# Side-chain changes in a minibinder against a UspA domain-containing protein

Target, a UspA domain-containing protein: MTVKIVIGLDGTDTGERALAFAKDLASKIDKCELIAVYVIEWSPFTFQTAEENEKRHQRREEEVAMATSRIVDPAVTALSDAGFVATGLVRHGDVAETLNRLTVEHGGSQIIVGRASSDGFAKRIFGSSTQNLVMHADVPVTVVG

Starting binder: SPKVDKKERKEIKEEYQGEIEQLAKFQREQGVGLEDIAANLAAYLKVDQKVVLDLIEEFVRKQQ

Here is the predicted structure of the unmutated complex.
Amino acid sequence: MTVKIVIGLDGTDTGERALAFAKDLASKIDKCELIAVYVIEWSPFTFQTAEENEKRHQRREEEVAMATSRIVDPAVTALSDAGFVATGLVRHGDVAETLNRLTVEHGGSQIIVGRASSDGFAKRIFGSSTQNLVMHADVPVTVVG
Amino acid sequence: SPKVDKKERKEIKEEYQGEIEQLAKFQREQGVGLEDIAANLAAYLKVDQKVVLDLIEEFVRKQQ
């Protein structure tokens, strides 16, 4: 049976450390597929007008294109170049809820994410998204320091 | 729901389910009706409103 691991990217060195850890772990597993995910976080909103909805739609599409080209595609290329079976996803939503849902949907066995600096500041060390993921995920979560 | 294209529903669910569920949850908490939520989400995402409503109704049933 193929092991599937979800990697939560954030476009920073923290996400790169999670990616490096996932590569090392996957190298020790017979059949492993990696799913690199970037979640574009947003606050819920109240719809206003058709014009506002159109502007939000255009911004959404621009955000997806930018995240794909700058974050997800490079990560997938790096994994593929290293010899791993890898796919990439960009989604909008709550980070923790989205990572958990995608992992369950793909039959993933764990989620790997990076932690902010071990020196202990930054969305204050343990951002609320990471805390929510650890507390509510349906699979093991690995937080890479 | 009875008028929803099954293939289109699957495609929309796979891509937009997270946004649909999260925003629907928020707007329900604000007292917005499901039909209004579906219309606004469908316009924002540029997808079929009947499909969005069906997905919202499924989400609501699962929360019971």

All structures and binding effects here are predicted by computation, and none is measured.

## Design 1: Lys25 to Gln

The starting binder is the first template. Its Lys25, in helix 1, only grazes target Glu97. The change leaves predicted stability about the same and is not kept. Gln25 has no lasting contact, which suggests that the lysine contributes little.

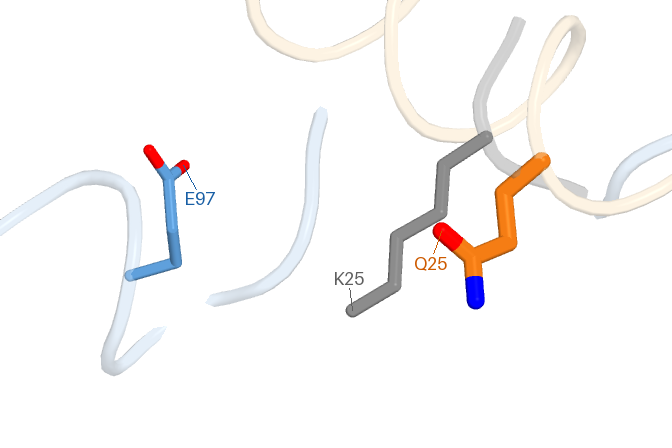
Binder Lys25 to Gln beside target Glu97, with the old side chain gray, the new one orange and the target blue. The close-ups each come from a single predicted structure, whose polar contacts are dashed; the text goes by what most predictions agree on, which may be fewer bonds.

## Design 2: Glu19 to Arg

Binder Glu19, in helix 1, lies against target Trp42 and His92 and forms a salt bridge with target Arg60. Arginine is predicted to destabilize the complex greatly, so the template stands. No reliable binding arrangement emerges, probably because reversing the charge turns attraction to Arg60 into repulsion.

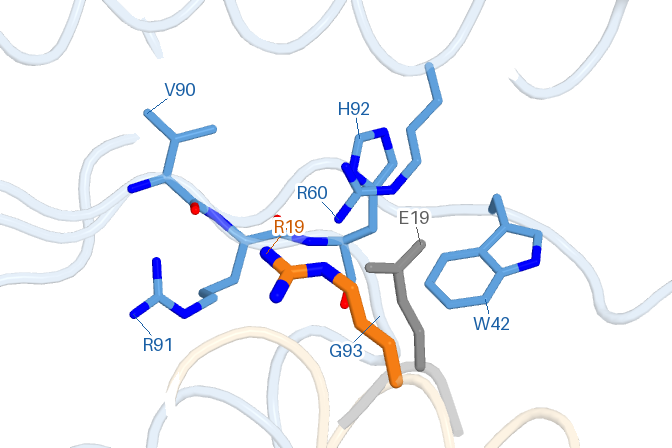
Binder Glu19 to Arg, overlaid on the template's pose near target Trp42, Arg60 and His92.

## Design 3: Gln22 to Lys and Asn40 to Tyr

In helix 1, Gln22 touches target Gly93 and Asp94, hydrogen-bonding to the Asp94 backbone and to target Thr98. In helix 2, Asn40 rests on target Phe47. By the model, this design is much less likely to bind, and it is set aside. It cannot be placed with confidence, and the added charge, the added bulk or both could be responsible.

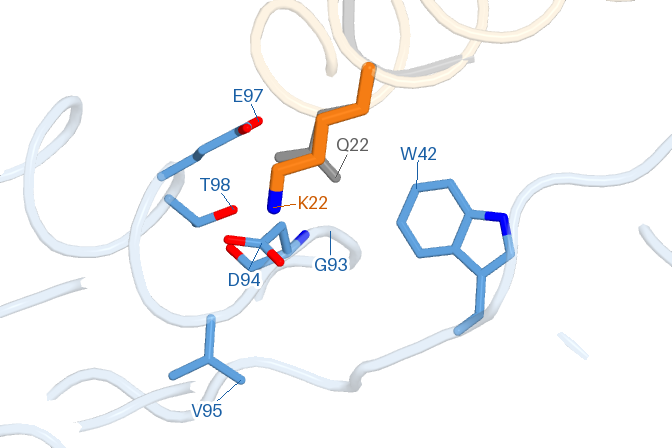
Binder Gln22 to Lys, overlaid on the template's pose near target Gly93, Asp94 and Thr98.

## Design 4: Glu19 to Trp and Tyr44 to Glu

Binder Glu19 pairs with target Arg60, while Tyr44, in helix 2, sits among target Phe45, Phe47, Arg56, His57 and Arg60. Together the changes are predicted to destabilize the complex severely, and neither is kept. The new contacts are uncertain. Losing a salt bridge and a well-packed ring at once is a plausible cause.

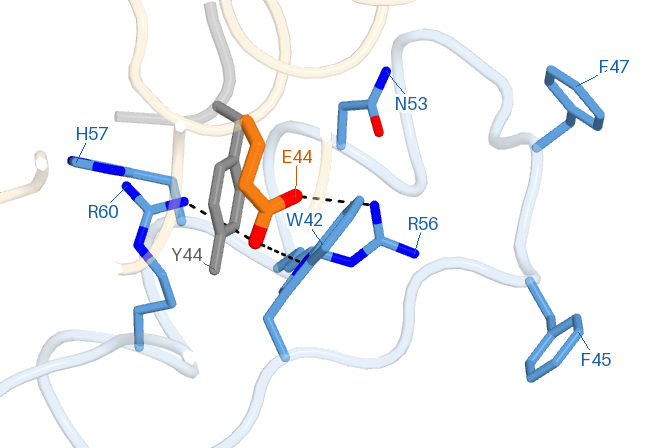
Binder Tyr44 to Glu among target Phe45, Phe47, Arg56, His57 and Arg60.

## Design 5: Gln22 to Leu and Gln27 to Ser

Both glutamines lie in binder helix 1. Gln22 hydrogen-bonds to target Asp94 and Thr98, while Gln27 bonds to the backbone of target Phe45 and touches target Phe47. The pair is predicted to stabilize the complex greatly, and this design becomes the template.

Leu22 fits against target Trp42, Gly93 and Asp94, and Ser27 makes no persistent contact. Elsewhere, binder Glu15 gains salt bridges to target Arg60 and Arg91, binder Phe26 leaves target Phe45, and binder Glu21 approaches the like charge of target Glu97. Nonpolar packing on the tryptophan and the new ion pairs may outweigh the lost hydrogen bonds, though neither change can be credited alone.

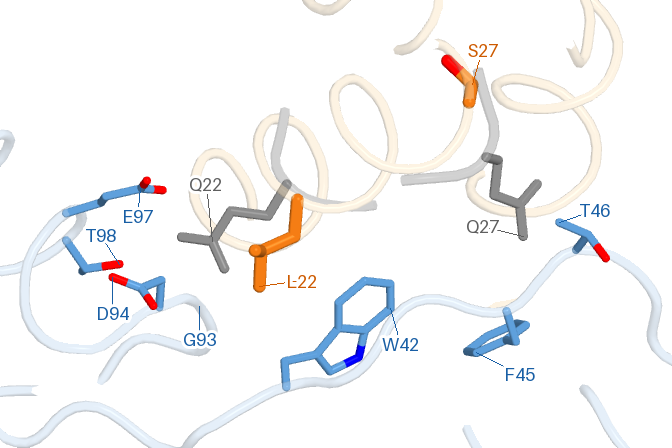
Binder Gln22 to Leu and Gln27 to Ser, with target Trp42, Phe45, Gly93 and Asp94.

## Design 6: Glu29 to Ala

Binder Glu29, in helix 1, has no regular partner on the target. With alanine, the model finds binding far less likely, so the glutamate stays. No dependable pose results, and the interface contacts do not explain why.

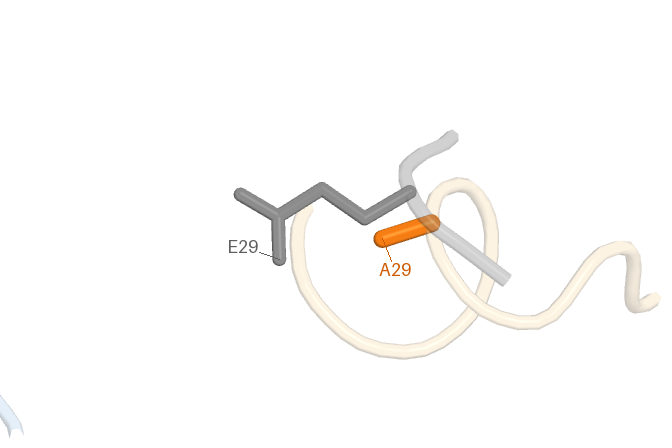
Binder Glu29 to Ala, with no target residue near enough to draw.

## Design 7: Glu14 to Trp and Lys46 to Glu

Glu14, in helix 1, makes a backbone hydrogen bond to target Arg91. Lys46, in a binder loop, pairs with target Glu54 and leans on target His57. A large destabilization is predicted, and the template is unchanged. The binder's position is unresolved. Glu46 might repel target Glu54, but the bulky tryptophan could also contribute.

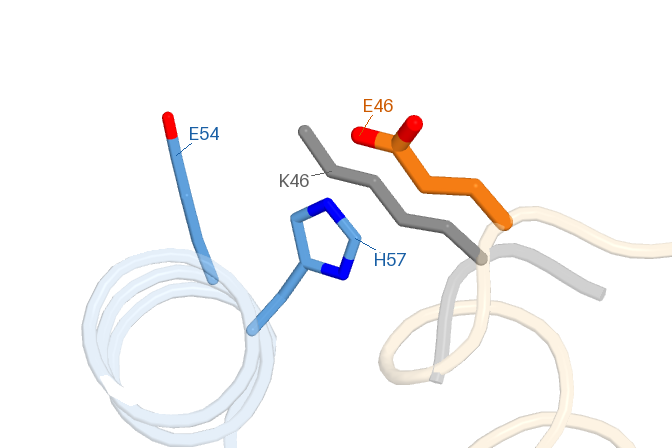
Binder Lys46 to Glu beside target Glu54 and His57.

## Design 8: Leu23 to Ile and Asn40 to Tyr

Leu23, in helix 1, contacts target Trp42 and Pro44, and in this template Asn40 hydrogen-bonds to the backbone of target Thr46. The design is much less likely to bind, by the model, and is dropped. It has no trustworthy pose. Either the altered branching of isoleucine or the size of tyrosine could spoil the fit.

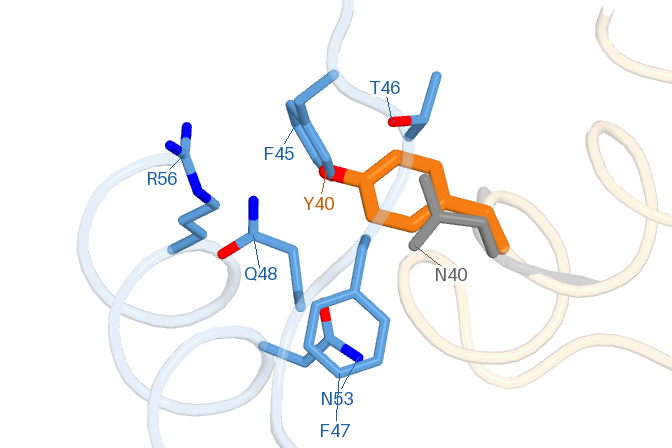
Binder Asn40 to Tyr, overlaid on the template's pose near target Thr46, Phe47 and Asn53.

## Design 9: Lys62 to Arg

Binder Lys62, in helix 3, makes no sustained contact with the target. Predicted stability is essentially unchanged, and the template keeps lysine. Arg62 also finds no partner, as expected for a conservative change outside the interface.

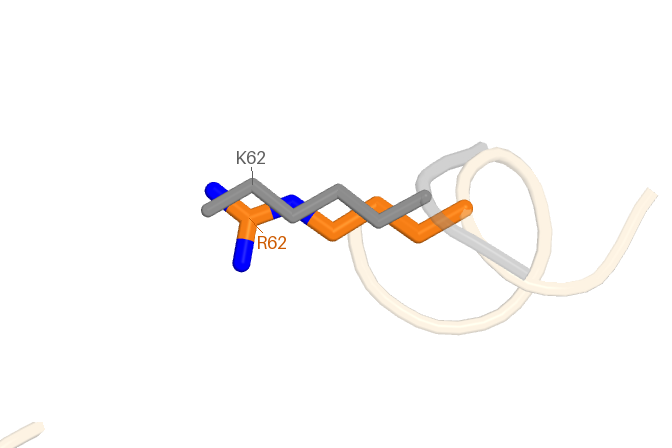
Binder Lys62 to Arg, with no target residue in drawing range.

## Design 10: Glu15 to Trp

From helix 1, binder Glu15 forms salt bridges with target Arg60 and Arg91. Tryptophan is predicted to destabilize the complex sharply and is not adopted. The model cannot settle on a pose. A neutral ring cannot replace those ion pairs, and its bulk may add to the cost.

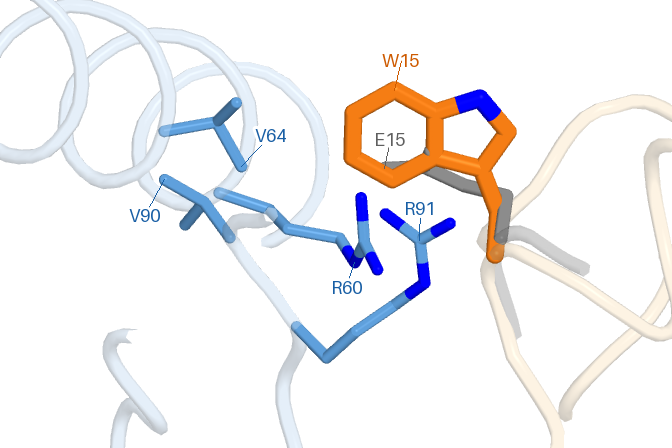
Binder Glu15 to Trp, overlaid on the template's pose near target Arg60 and Arg91.

## Design 11: Leu23 to Gln

Binder Leu23 makes nonpolar contact with target Trp42 and Pro44. Glutamine is predicted to stabilize the complex, and it joins Leu22 and Ser27 in the template.

Gln23 keeps both contacts, reaches target Phe45 and hydrogen-bonds to its backbone. Binder Asn40 gains a hydrogen bond to target Asn53, while binder Lys25 loses a salt bridge to target Glu97. The likely advantage is that glutamine packs with its methylene groups while its amide satisfies a backbone group in the target's loop.

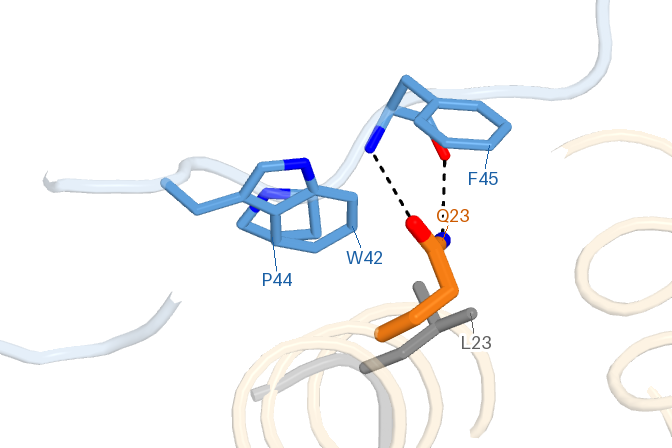
Binder Leu23 to Gln against target Trp42, Pro44 and Phe45.

## Design 12: Glu15 to Arg and Tyr44 to Thr

Binder Glu15 bridges target Arg60 and Arg91. Binder Tyr44 now hydrogen-bonds to target Trp42 and nestles among target Trp42, Phe45, Arg56, His57 and Arg60. By the model, the design is less likely to bind, and the template holds.

Arg15 merely brushes the two arginines. Thr44 hydrogen-bonds to target Gln48 and Asn53 and keeps the backbone bond to target His57, but packs only against target Arg56. Binder Gln23 and Asn40 also shift their contacts. The new polar bonds apparently fail to repay the lost salt bridges and aromatic packing.

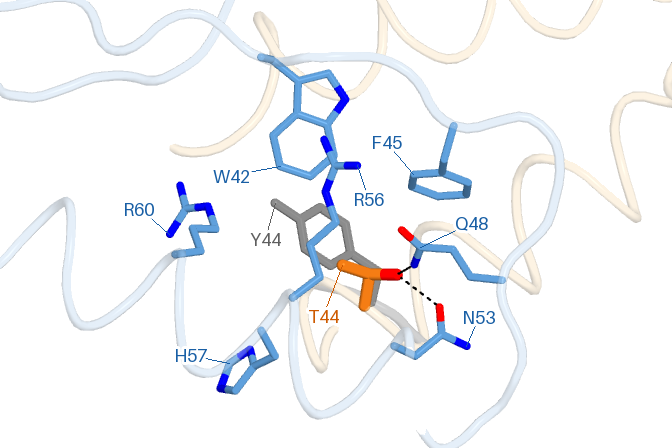
Binder Tyr44 to Thr with target Trp42, Gln48, Asn53, Arg56 and His57.

## Design 13: Glu19 to Thr and Tyr44 to Glu

Binder Glu19 and Tyr44 both touch target Trp42 and Arg60. Replacing them is predicted to destabilize the complex heavily, so both are retained. No credible arrangement is found. As in design 4, the combined loss of an ion pair and a ring may be the cause.

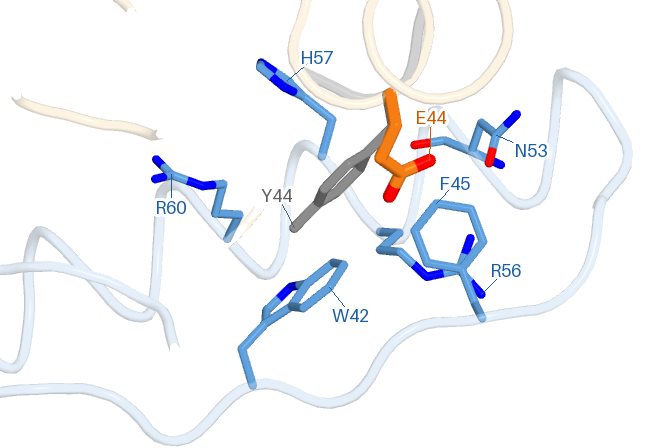
Binder Tyr44 to Glu, overlaid on the template's pose near target Trp42, His57 and Arg60.

## Design 14: Gln23 to His and Tyr44 to Trp

Binder Gln23 hydrogen-bonds to the backbone of target Phe45, and binder Tyr44 to target Trp42. The model makes this design far less likely to bind, and it is not carried forward.

Both new rings touch target Trp42 and Phe45, but those hydrogen bonds disappear. Trp44 meets target Asn53, which loses its bond to binder Asn40, and neither Trp44 nor binder Leu45 rests on target Arg60. Aromatic contact alone seems insufficient, though the two changes cannot be separated.

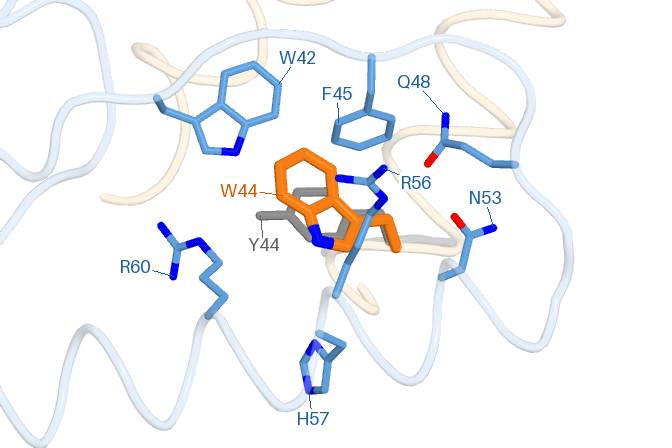
Binder Tyr44 to Trp among target Trp42, Phe45, Asn53, His57 and Arg60.

## Design 15: Glu21 to Asp

Binder Glu21, in helix 1, lies near target Glu97, another negative charge. The change is predicted to be roughly neutral, and the template stays. The shorter Asp21 no longer sits consistently near the target, so any repulsion it relieves is probably minor.

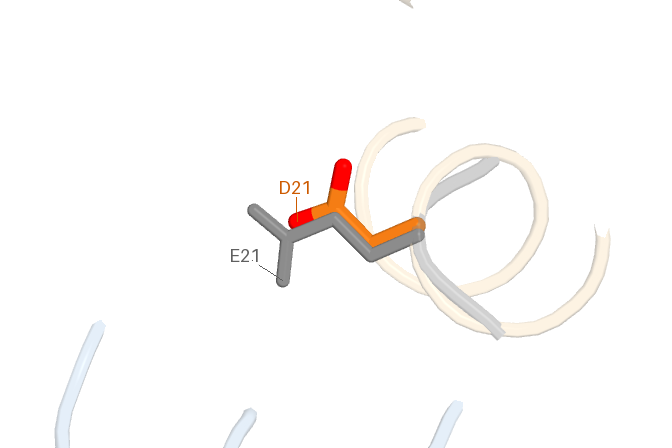
Binder Glu21 to Asp, with no target residue close enough to show.

## Design 16: Gln23 to Ile

Binder Gln23 lies along target Trp42, Pro44 and Phe45, bonding to the Phe45 backbone. Isoleucine is predicted to destabilize the complex, so glutamine remains.

Ile23 touches only Trp42 and Pro44. Binder Glu21 and Lys25 gain salt bridges to target Arg101 and Glu97, respectively, and binder Asn40 trades target Asn53 for the Phe45 backbone. These gains apparently do not make up for the missing amide. Design 8 differs from this one only by Tyr40, which implicates that tyrosine in its lack of a defined pose.

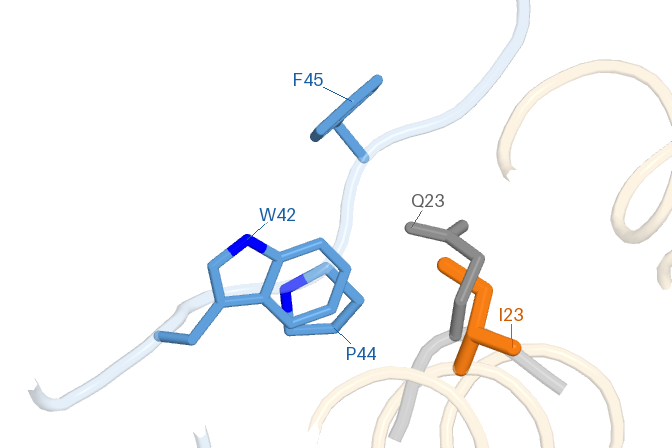
Binder Gln23 to Ile beside target Trp42, Pro44 and Phe45.

## Design 17: Tyr16 to Met and Phe26 to Gln

In binder helix 1, Tyr16 rests on target Arg60, and Phe26 on target Pro44 and Thr46. Binding becomes much less likely, by the model, and neither change is kept. The pose is too uncertain to show new contacts. Flexible side chains may be poor substitutes for one or both flat rings.

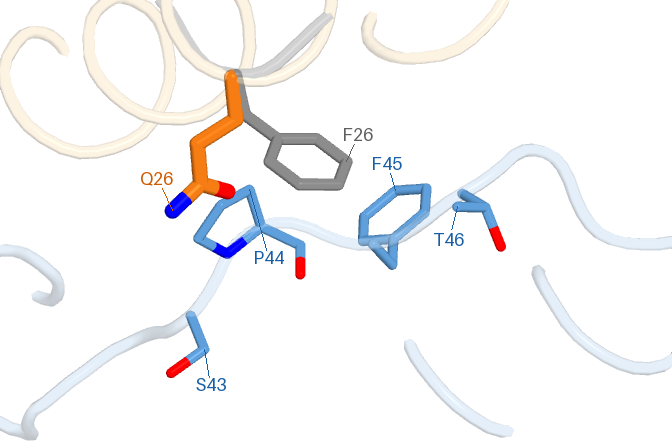
Binder Phe26 to Gln, overlaid on the template's pose near target Pro44, Phe45 and Thr46.

## What the target wants from a binder

The best overall is design 11, carrying Gln22 to Leu, Leu23 to Gln and Gln27 to Ser. Its interface is modelled with confidence, and it is predicted to be far more likely to bind than the start.

Final binder: SPKVDKKERKEIKEEYQGEIELQAKFSREQGVGLEDIAANLAAYLKVDQKVVLDLIEEFVRKQQ

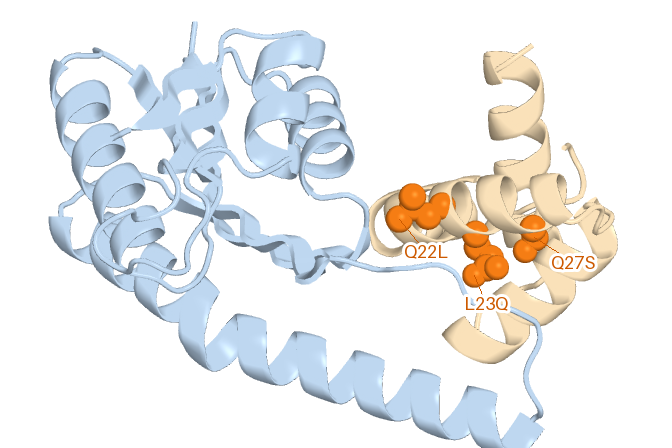
The final complex, with the target pale blue, the binder pale orange and side chains that differ from the start as orange spheres.

The predictions favor acidic side chains at binder positions 15 and 19, facing the target's basic patch at Arg60 and Arg91. Around target Trp42 and its loop, they favor a nonpolar Leu22, tested only together with Ser27, and a Gln23 that both packs and hydrogen-bonds to the backbone. Binder Tyr44 likewise combines packing with hydrogen bonding, and position 40 suits a small amide better than tyrosine. The case for binder Tyr44, for the rings of Tyr16 and Phe26, and for Lys46 opposite target Glu54 rests on contacts and paired changes.

The predictions argue against tryptophan at binder position 15, a positive charge at 19 and a purely aliphatic side chain at 23. They also disfavor alanine in place of Glu29, although that residue has no steady partner on the target. The mild changes tried at binder positions 21, 25 and 62 make little predicted difference.